# An antibody Fv against a CENP-V/GFA domain

The surface this antibody Fv covers is a patch of strands, bordered by loops and a short helix, on a CENP-V/GFA domain-containing protein from Pseudomonadota. It mixes acidic and basic side chains with exposed backbone. All structures and binding outcomes here are computational predictions and have not been measured.

Target sequence: MSDIYQGSCLCTAVRYELQTAPKAVSHCHCSQCRKGHGALFATYGSVPRGALRILEGADYLTEYPSSESVLRAFCARCGSSLFWSRSQGEFADWISVALATLDTPFTPQKHKHIHLDSAVHGYPHT

Starting Fv: VH: QVQLQQSGPELVRPGASVKMSCKASGYTFTDSYMHWVKQRPGQALEWIGMIITLVDDPTLNQKFRGKATLNVDKSSNTAYMQLSSLTSEDSAVYYCARRHYGTTYWGQGTTLTVSS VL: DIQMTQSPASLSASVGETVTITCRASENIDYYLTWYQQKQGKSPQLLVYNADRLLEGVPSRFSGSGSGTQFSLKINSLQPEDFGGYFCQHNRKSPYTFGGGTKLEVK

Modelled complex:
């Protein structure tokens, strides 16, 4: 079968497709990821920007510039966090996908926790 | 395997209302959009609106506000469209269509004839 | 509203010929364009979505291309079953308007 991965937001208004498997999978505990997702951490994997296509609901997809070069995309209807990207630098040709929004099964070969110094205390993670 | 079975033809008088149905089978009803489209004989297709079936949230073409009302019944896997204040301009074939990740499946159409 | 200008409105061709149908959007719609075929008296059928994605089961002689405001549907080596109506539709933002259609007739 091809390496096509489909995902969606909570209300299903936004639907996307990845034409390659996500790479560089990480569980980010930084304060922006925690606040942006309302969660103890956020899990992302990255694809080349050209491998991501929005198949439905492009007009519901909204971007928030969380810093000068970082954009966080979410569904304007339901608030689901979907994508993270940089406008410049060595990662500008990549886009990160909130892996919990995938509908196609995906098991990463490698993954790691990052920014543990900002993690919420007292909750297990692994 | 996806099927959209639309209700049968309607012959109605001007000023009346009509409610059409689109019964879905062969897929999870709440996993997609349901669209409604109008086609008058010899004319281009017109997009009436859509409804996100999971959350029962319609979006209408402004041209059809006050004319069309969209809703769903999740327990019966059925989408509905009601047309009000009918005139001869409403005589057309009306289609429902499911959109799911960019792909579209169409119902067979319901013919509405509005005549005195 | 985004307007879709489809051309030509009608087209005569012979079996075996290659034809191209175009749609122009009044503003940038990225890749949010779909092509349908509609035979006389039948409901539309999907051919191409997201500008260049051929639906599984649609013959490979059909292809879509373009982005932004200019899009094409190409049919290589026409077959008798290819004659009929063709429509584009965008889904960039509501309302999701259609092109005016192209009637492809046998010469």
């Amino acid at each position: 079968m091809s390496d096509i991965y489909q995902g969606s937001c909570l209300c299903t208004a936004v639907r996307y497709e990845l034409q390659t498997a996500p790479k560089a999978v990480s569980h980010c505990h930084c304060s922006q990821c925690r606040k942006g997702h309302g969660a103890l951490f956020a899990t992302y994997g990255s694809v080349p920007r050209g491998a991501l296509r929005i198949l439905e609901g492009a007009d519901y997809l909204t971007e928030y510039p969380s810093s000068e070069s970082v954009l966080r995309a979410f569904c304007a209807r339901c608030g689901s966090s979907l994508f993270w990207s940089r406008s410049q630098g060595e990662f500008a040709d990549w886009i990160s996908v909130a892996l919990a929004t995938l509908d196609t099964p995906f098991t990463p070969q490698k993954h790691k926790h990052i920014h543990l110094d900002s993690a919420v205390h007292g909750y297990p993670h692994t | 395997q996806v099927q959209l079975q639309q209700s049968g033809p309607e012959l109605v008088r001007p000023g009346a209302s009509v409610k059409m149905s689109c019964k879905a089978s062969g897929y999870t009803f709440t996993d997609s959009y349901m669209h409604w489209v109008k086609q008058r004989p010899g004319q281009a297709l017109e997009w009436i609106g859509m409804i996100i079936t999971l959350v029962d949230d319609p979006t209408l073409n402004q041209k059809f506000r006050g004319k069309a009302t969209l809703n769903v019944d999740k327990s019966s896997n059925t989408a509905y469209m009601q047309l009000s204040s009918l005139t001869s301009e409403d005589s057309a074939v009306y289609y429902c269509a499911r959109r799911h990740y960019g792909t579209t499946y169409w119902g067979q159409g319901t013919t509405l004839t509005v005549s005195s | 509203d985004i307007q879709m200008t489809q051309s030509p409105a009608s087209l005569s061709a012979s079996v075996g010929e290659t034809v191209t149908i175009t749609c122009r959007a009044s503003e940038n719609i990225d890749y949010y364009l779909t092509w349908y075929q509609q035979k006389q008296g039948k409901s539309p059928q999907l051919l191409v979505y997201n500008a260049d994605r051929l639906l599984e089961g649609v013959p490979s002689r059909f292809s879509g291309s373009g982005s932004g405001t200019q899009f094409s549907l190409k049919i290589n080596s026409l077959q008798p079953e290819d004659f009929g109506g063709y429509f584009c539709q965008h889904n960039r933002k509501s309302p999701y308007t259609f092109g005016g259609g192209t009637k492809l007739e046998v010469k």

Numbering runs sequentially along each chain, with no antibody scheme. Binder residues are marked VH or VL, and unmarked residues belong to the target. Each mutant is built from and compared with the reference, the best design so far, which is initially the starting Fv.

## Across the heavy and light loops

The first mutant has glutamine in place of both VH Val55 and VH Tyr101, and tyrosine in place of both VL Asp52 and VL Ser94. VH Val55 rests on Cys11, VL Asp52 pairs with Arg53, and the VL Ser94 backbone hydrogen-bonds to Asp59. VH Tyr101, in CDR-H3, lies against Gln6, Arg15 and Leu55 and hydrogen-bonds to Arg15, Asp103 and the Gly7 backbone.

The calculation strongly disfavors this combination and finds no reliable binding pose. Losing the well-connected tyrosine ring is a plausible cause, though no substitution is isolated.

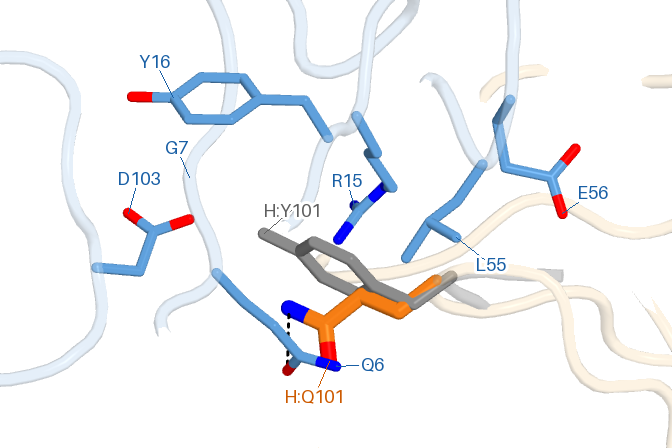
Glutamine in place of VH Tyr101 near Gln6, Arg15, Leu55 and Asp103, with the old side chain gray, the new one orange and target residues blue. These views use one predicted model apiece and draw its polar contacts as dashes; a bond that most other predictions lack is treated as absent in the text.

Threonine goes in place of both VH Ile52, which packs against Ala13 and Arg77 from CDR-H2, and VL Ser94, the CDR-L3 partner of Asp59. This mutant is a much poorer predicted binder, and its placement is uncertain. Smaller, more polar threonine may fill the isoleucine's space badly, but the VL substitution could also contribute.

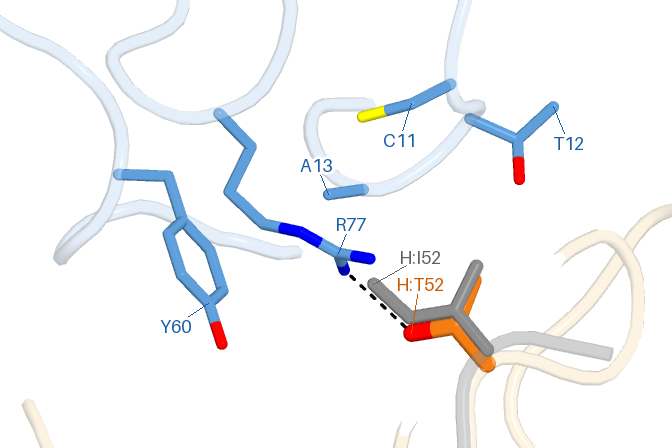
Threonine in place of VH Ile52, beside Cys11, Ala13 and Arg77.

VL Tyr31, in CDR-L1, lies on Arg53 and hydrogen-bonds to the Ile54 backbone. Phenylalanine in its place is disfavored by the calculation. No dependable pose emerges, but since only the hydroxyl is removed, its bond to the strand probably helps seat this Fv.

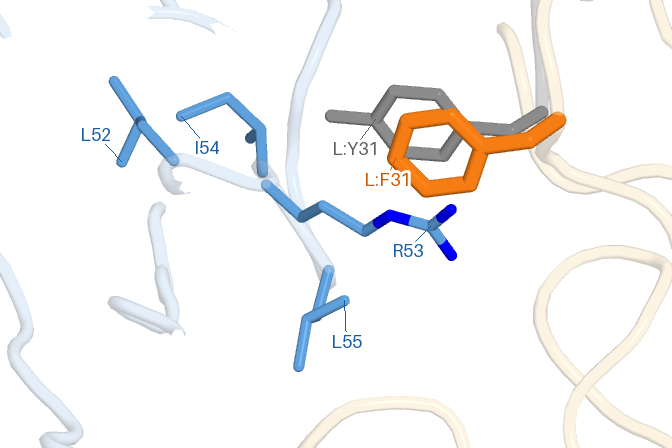
Phenylalanine in place of VL Tyr31, alongside Arg53 and Ile54.

## Around Glu56, Arg53 and Asp59

Proline in place of VH Leu54 comes with lysine in place of VH Arg99. The leucine only grazes Leu10, Cys11 and Thr12, while the arginine packs against Glu56 and forms a salt bridge with it.

Predicted binding is about the same, and the reference stays. The proline skims Thr12 and the lysine hardly reaches Glu56. VH Tyr101 loses its bond to Gly7, but its backbone and that of VH His100 now hydrogen-bond to Glu56, which may offset the lost salt bridge.

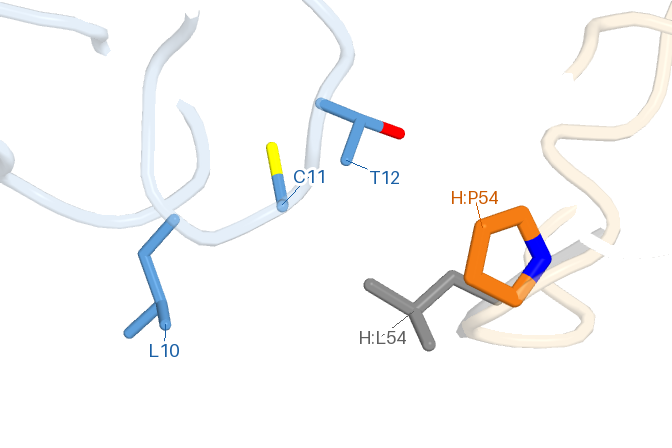
Proline in place of VH Leu54, next to Leu10, Cys11 and Thr12.

Asparagine in place of VL Asp52 neutralizes the CDR-L2 residue that forms a salt bridge with Arg53. The calculation shows no clear preference. Asparagine makes only glancing contact with Arg53, while VH Tyr33 gains packing on Tyr60 and VL Tyr96 a hydrogen bond to Asp59. The salt bridge seems dispensable, or these gains compensate for it.

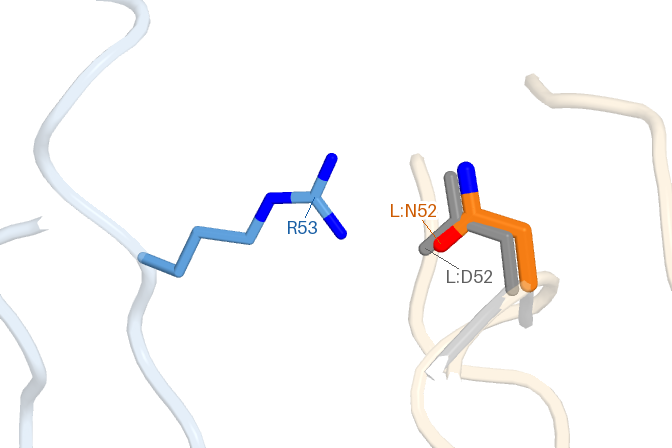
Asparagine in place of VL Asp52, with Arg53.

The next mutant carries glutamine in place of VL Lys93, which leans on Asp59. It ties with the reference as a predicted binder. Glutamine keeps that packing, suggesting that the contact needs no positive charge.

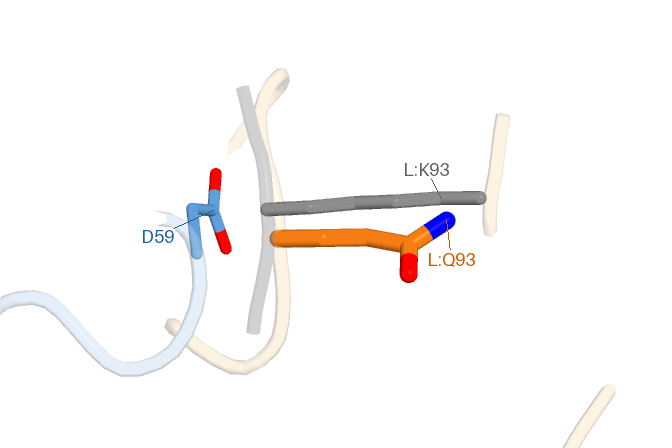
Glutamine in place of VL Lys93, with Asp59.

## CDR-H3 and its neighbors

One mutant combines phenylalanine in place of VH Tyr33, glutamate in place of VH Asp57, glutamine in place of VH Tyr101 and tryptophan in place of VL Tyr31. VH Tyr33 touches Ala13 and Glu56 and hydrogen-bonds to the Ala13 backbone, and VH Asp57 pairs with Arg77. VH Tyr101 sits by Arg15 and Asp103, and VL Tyr31 by Arg53 and Ile54.

The result is a far poorer predicted binder with no credible pose. Removing the tyrosine hydroxyls together may cost too much anchoring, although the blame cannot be divided.

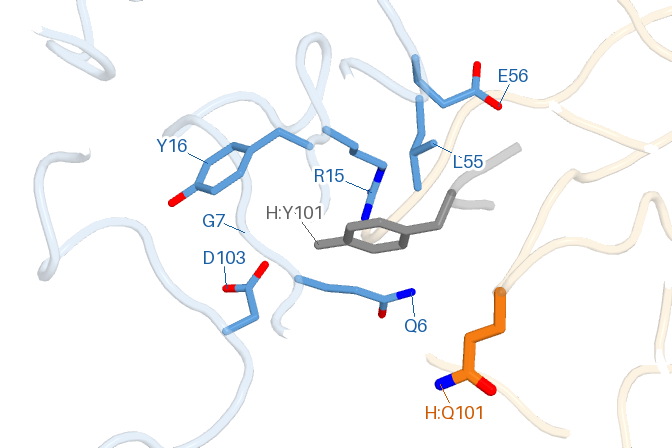
Glutamine in place of VH Tyr101, overlaid on the reference pose near Gln6, Arg15, Leu55 and Asp103.

Within CDR-H3, tyrosine in place of VH His100 accompanies valine in place of VH Thr103. The histidine brushes Arg15 and Glu56, and the threonine has no lasting target contact.

This pair is favored by the calculation and becomes the reference. VH Tyr100 packs on Arg15, while the valine stays clear of the target. VH Val55 takes over Arg77 packing from VH Ile52, and VL Tyr96 hydrogen-bonds to Asp59. An aromatic face suits arginine and may explain the gain, but valine could help by shaping the loop.

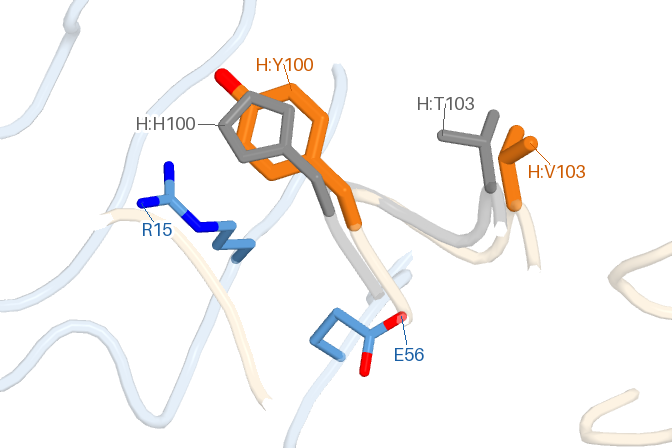
Tyrosine in place of VH His100 and valine in place of VH Thr103, with Arg15 and Glu56.

Phenylalanine now goes in place of VH Tyr101, which here packs on Gln6, Arg15, Tyr16 and Leu55 and hydrogen-bonds to Gly7, Arg15 and Asp103. The mutant is a poorer predicted binder. The ring keeps its neighbors and also touches Gly7, but the hydrogen bonds disappear, so the hydroxyl appears useful in this setting.

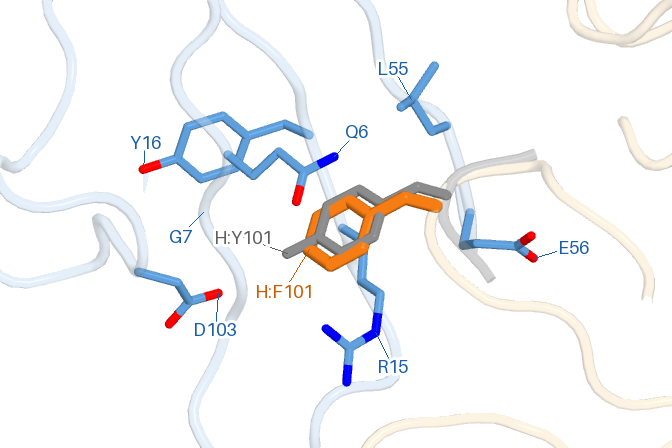
Phenylalanine in place of VH Tyr101, among Gln6, Gly7, Arg15, Tyr16, Leu55 and Asp103.

## Between Ala13 and Glu56

Lysine in place of VH Tyr33 changes the CDR-H1 residue that packs on Ala13 and Glu56 and hydrogen-bonds to the Ala13 backbone. The calculation favors it, and it is carried forward.

Lysine preserves the Ala13 contacts and forms a salt bridge with Glu56, as VH Arg99 loses its own. The backbones of VH Tyr100 and VH Tyr101 gain hydrogen bonds to Glu56, and VH Val55 packs on Cys11. A flexible, positive donor probably fits well between a backbone carbonyl and a carboxylate.

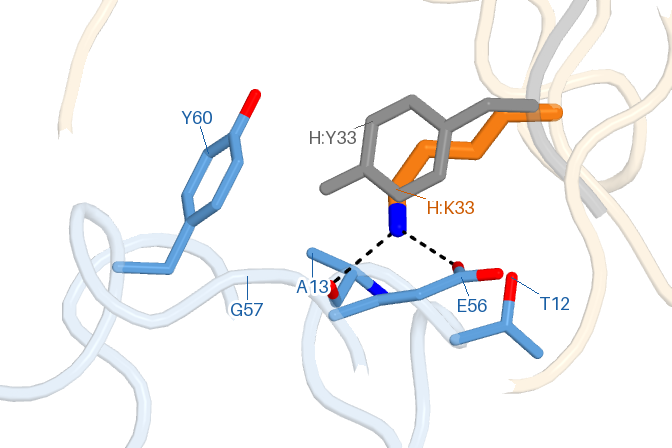
Lysine in place of VH Tyr33, near Thr12, Ala13, Glu56 and Tyr60.

Another mutant has valine in place of VH Thr53, lysine in place of VH Arg99, serine in place of VL Asp30 and phenylalanine in place of framework VL Tyr49. The arginine now only grazes Glu56, and the others make no consistent target contact.

It is a better predicted binder, so all four substitutions enter the reference. VH Lys99 packs on Glu56, VL Phe49 brushes Leu55, and the valine and serine remain without steady contacts. VH Lys33 adds a hydrogen bond to the Thr12 backbone, VH Tyr101 packs on Gly7, and VL Arg53 no longer crowds the like-charged target Arg53. Closer fit and less repulsion may both help, but no single substitution can be credited.

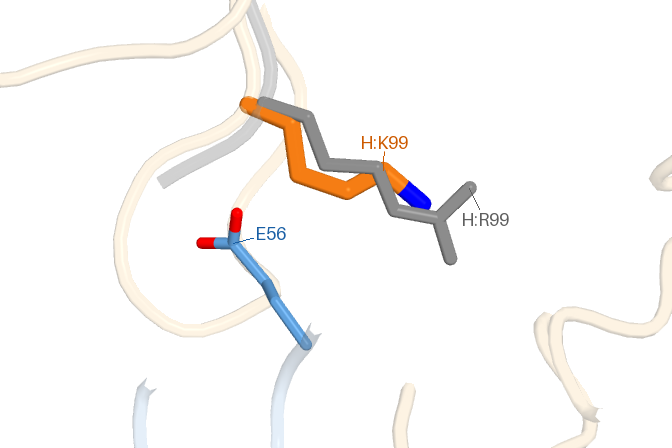
Lysine in place of VH Arg99, with Glu56.

## The Arg15 strand

Phenylalanine in place of VH Tyr101 is tried on this reference. The tyrosine now packs on Gln6, Gly7, Arg15 and Leu55, hydrogen-bonds to Arg15 and Asp103, and holds Glu56 through its backbone.

This time predicted binding is essentially unchanged, and tyrosine is retained. Phenylalanine loses the bonds to Arg15 and Asp103 but keeps the packing and the Glu56 bond. The hydroxyl may matter less now that the Gly7 hydrogen bond is already absent and the loop has backbone support.

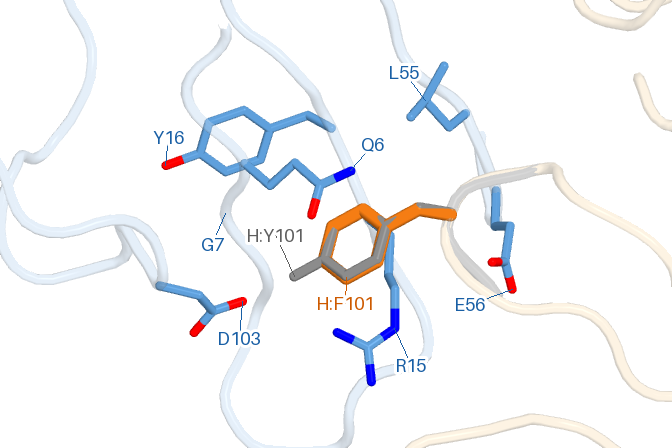
Phenylalanine in place of VH Tyr101, with Gln6, Gly7, Arg15, Leu55, Glu56 and Asp103.

Tryptophan in place of VH Tyr101 and arginine in place of VH Gly102 are combined with glycine in place of VH Asp31 and leucine in place of VL Tyr32. Both CDR-H3 residues bind Glu56 through their backbones, and VH Tyr101 also engages Arg15 and Asp103. The VH Asp31 backbone bonds to Arg15, and VL Tyr32 covers Ile54 and Ala58.

The mutant is heavily disfavored by the calculation. VH Gly31 keeps the Arg15 bond, while VL Leu32 barely reaches its partners. Tryptophan retains the packing and arginine pairs with Glu17, but both positions lose their former hydrogen bonds. The added bulk may pull CDR-H3 off Glu56, though the other substitutions could share the cost.

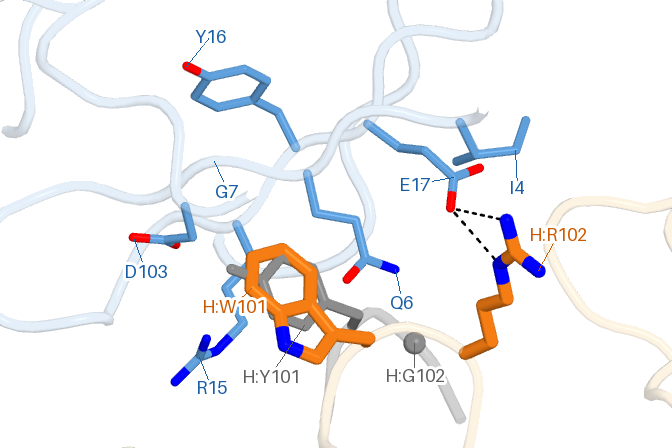
Tryptophan in place of VH Tyr101 and arginine in place of VH Gly102, near Gln6, Arg15, Glu17 and Asp103.

## The light-chain edge

Asparagine in place of VL Phe49, which skims Leu55, is paired with isoleucine in place of VL Ser94, whose backbone bonds to Asp59. The calculation rates this mutant level with the reference. Asparagine has no steady contact, and isoleucine keeps the backbone bond, which presumably depends little on this side chain.

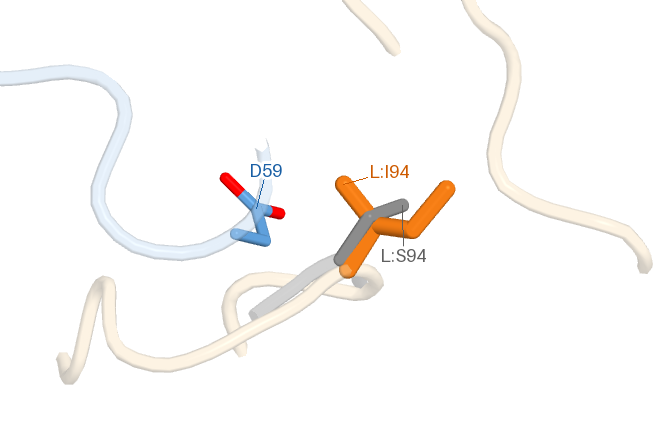
Isoleucine in place of VL Ser94, with Asp59.

Serine in place of VL Tyr32 removes the ring lying on Ile54 and Ala58. Predicted binding holds about steady, leaving the reference as it is. Serine just reaches Ile54, and VL Tyr31 loses its hydrogen bond to that residue. VL Asn50 now packs against and hydrogen-bonds to Arg53, which may make up the difference.

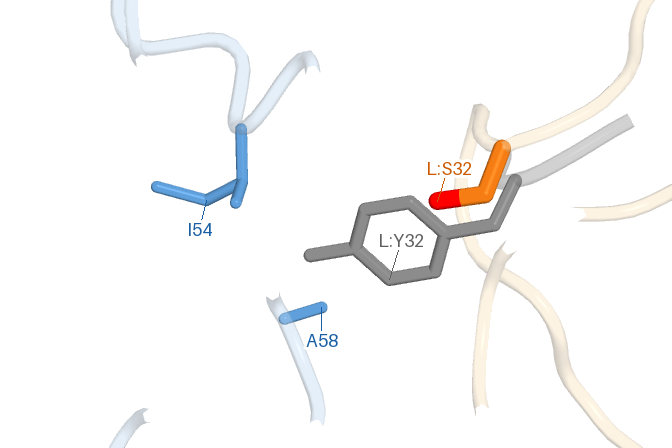
Serine in place of VL Tyr32, with Ile54 and Ala58.

## The whole interface

The best design is the standing reference, a far better predicted binder than the start, with a confidently modelled interface. It carries VH Lys33, VH Val53, VH Lys99, VH Tyr100, VH Val103, VL Ser30 and VL Phe49.

Final Fv: VH: QVQLQQSGPELVRPGASVKMSCKASGYTFTDSKMHWVKQRPGQALEWIGMIIVLVDDPTLNQKFRGKATLNVDKSSNTAYMQLSSLTSEDSAVYYCARKYYGVTYWGQGTTLTVSS VL: DIQMTQSPASLSASVGETVTITCRASENISYYLTWYQQKQGKSPQLLVFNADRLLEGVPSRFSGSGSGTQFSLKINSLQPEDFGGYFCQHNRKSPYTFGGGTKLEVK

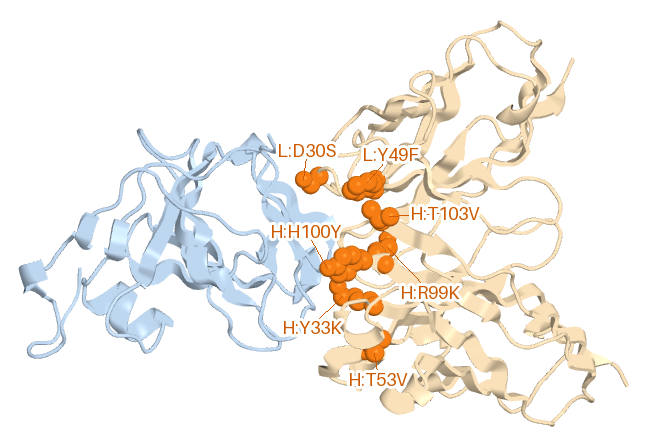
The whole final complex, with the target pale blue, the Fv pale orange and side chains that differ from the start as orange spheres.

The predictions favor an interface centered on Glu56 and Arg15. Lysine at VH 33 links Glu56 to the Thr12 and Ala13 backbone, and the CDR-H3 backbone grips Glu56 beside a compact VH Gly102. Aromatic rings at VH 100 and VH 101 pack on Arg15. Tyrosine is the safer choice at VH 101, since phenylalanine matches it in only one background.

Around this center, the favored design keeps nonpolar CDR-H2 residues against Cys11 and Ala13, aspartate at VH 57 facing Arg77, and tyrosine at VL 31 along the Ile54 strand. VL positions 32, 49, 52, 93 and 94 tolerate at least some substitutions. The predictions argue against phenylalanine at VL 31 in the starting Fv. Less certainly, because they appear only in combinations, they also argue against glutamine at VH 101, threonine at VH 52, and tryptophan with arginine at VH 101 and VH 102.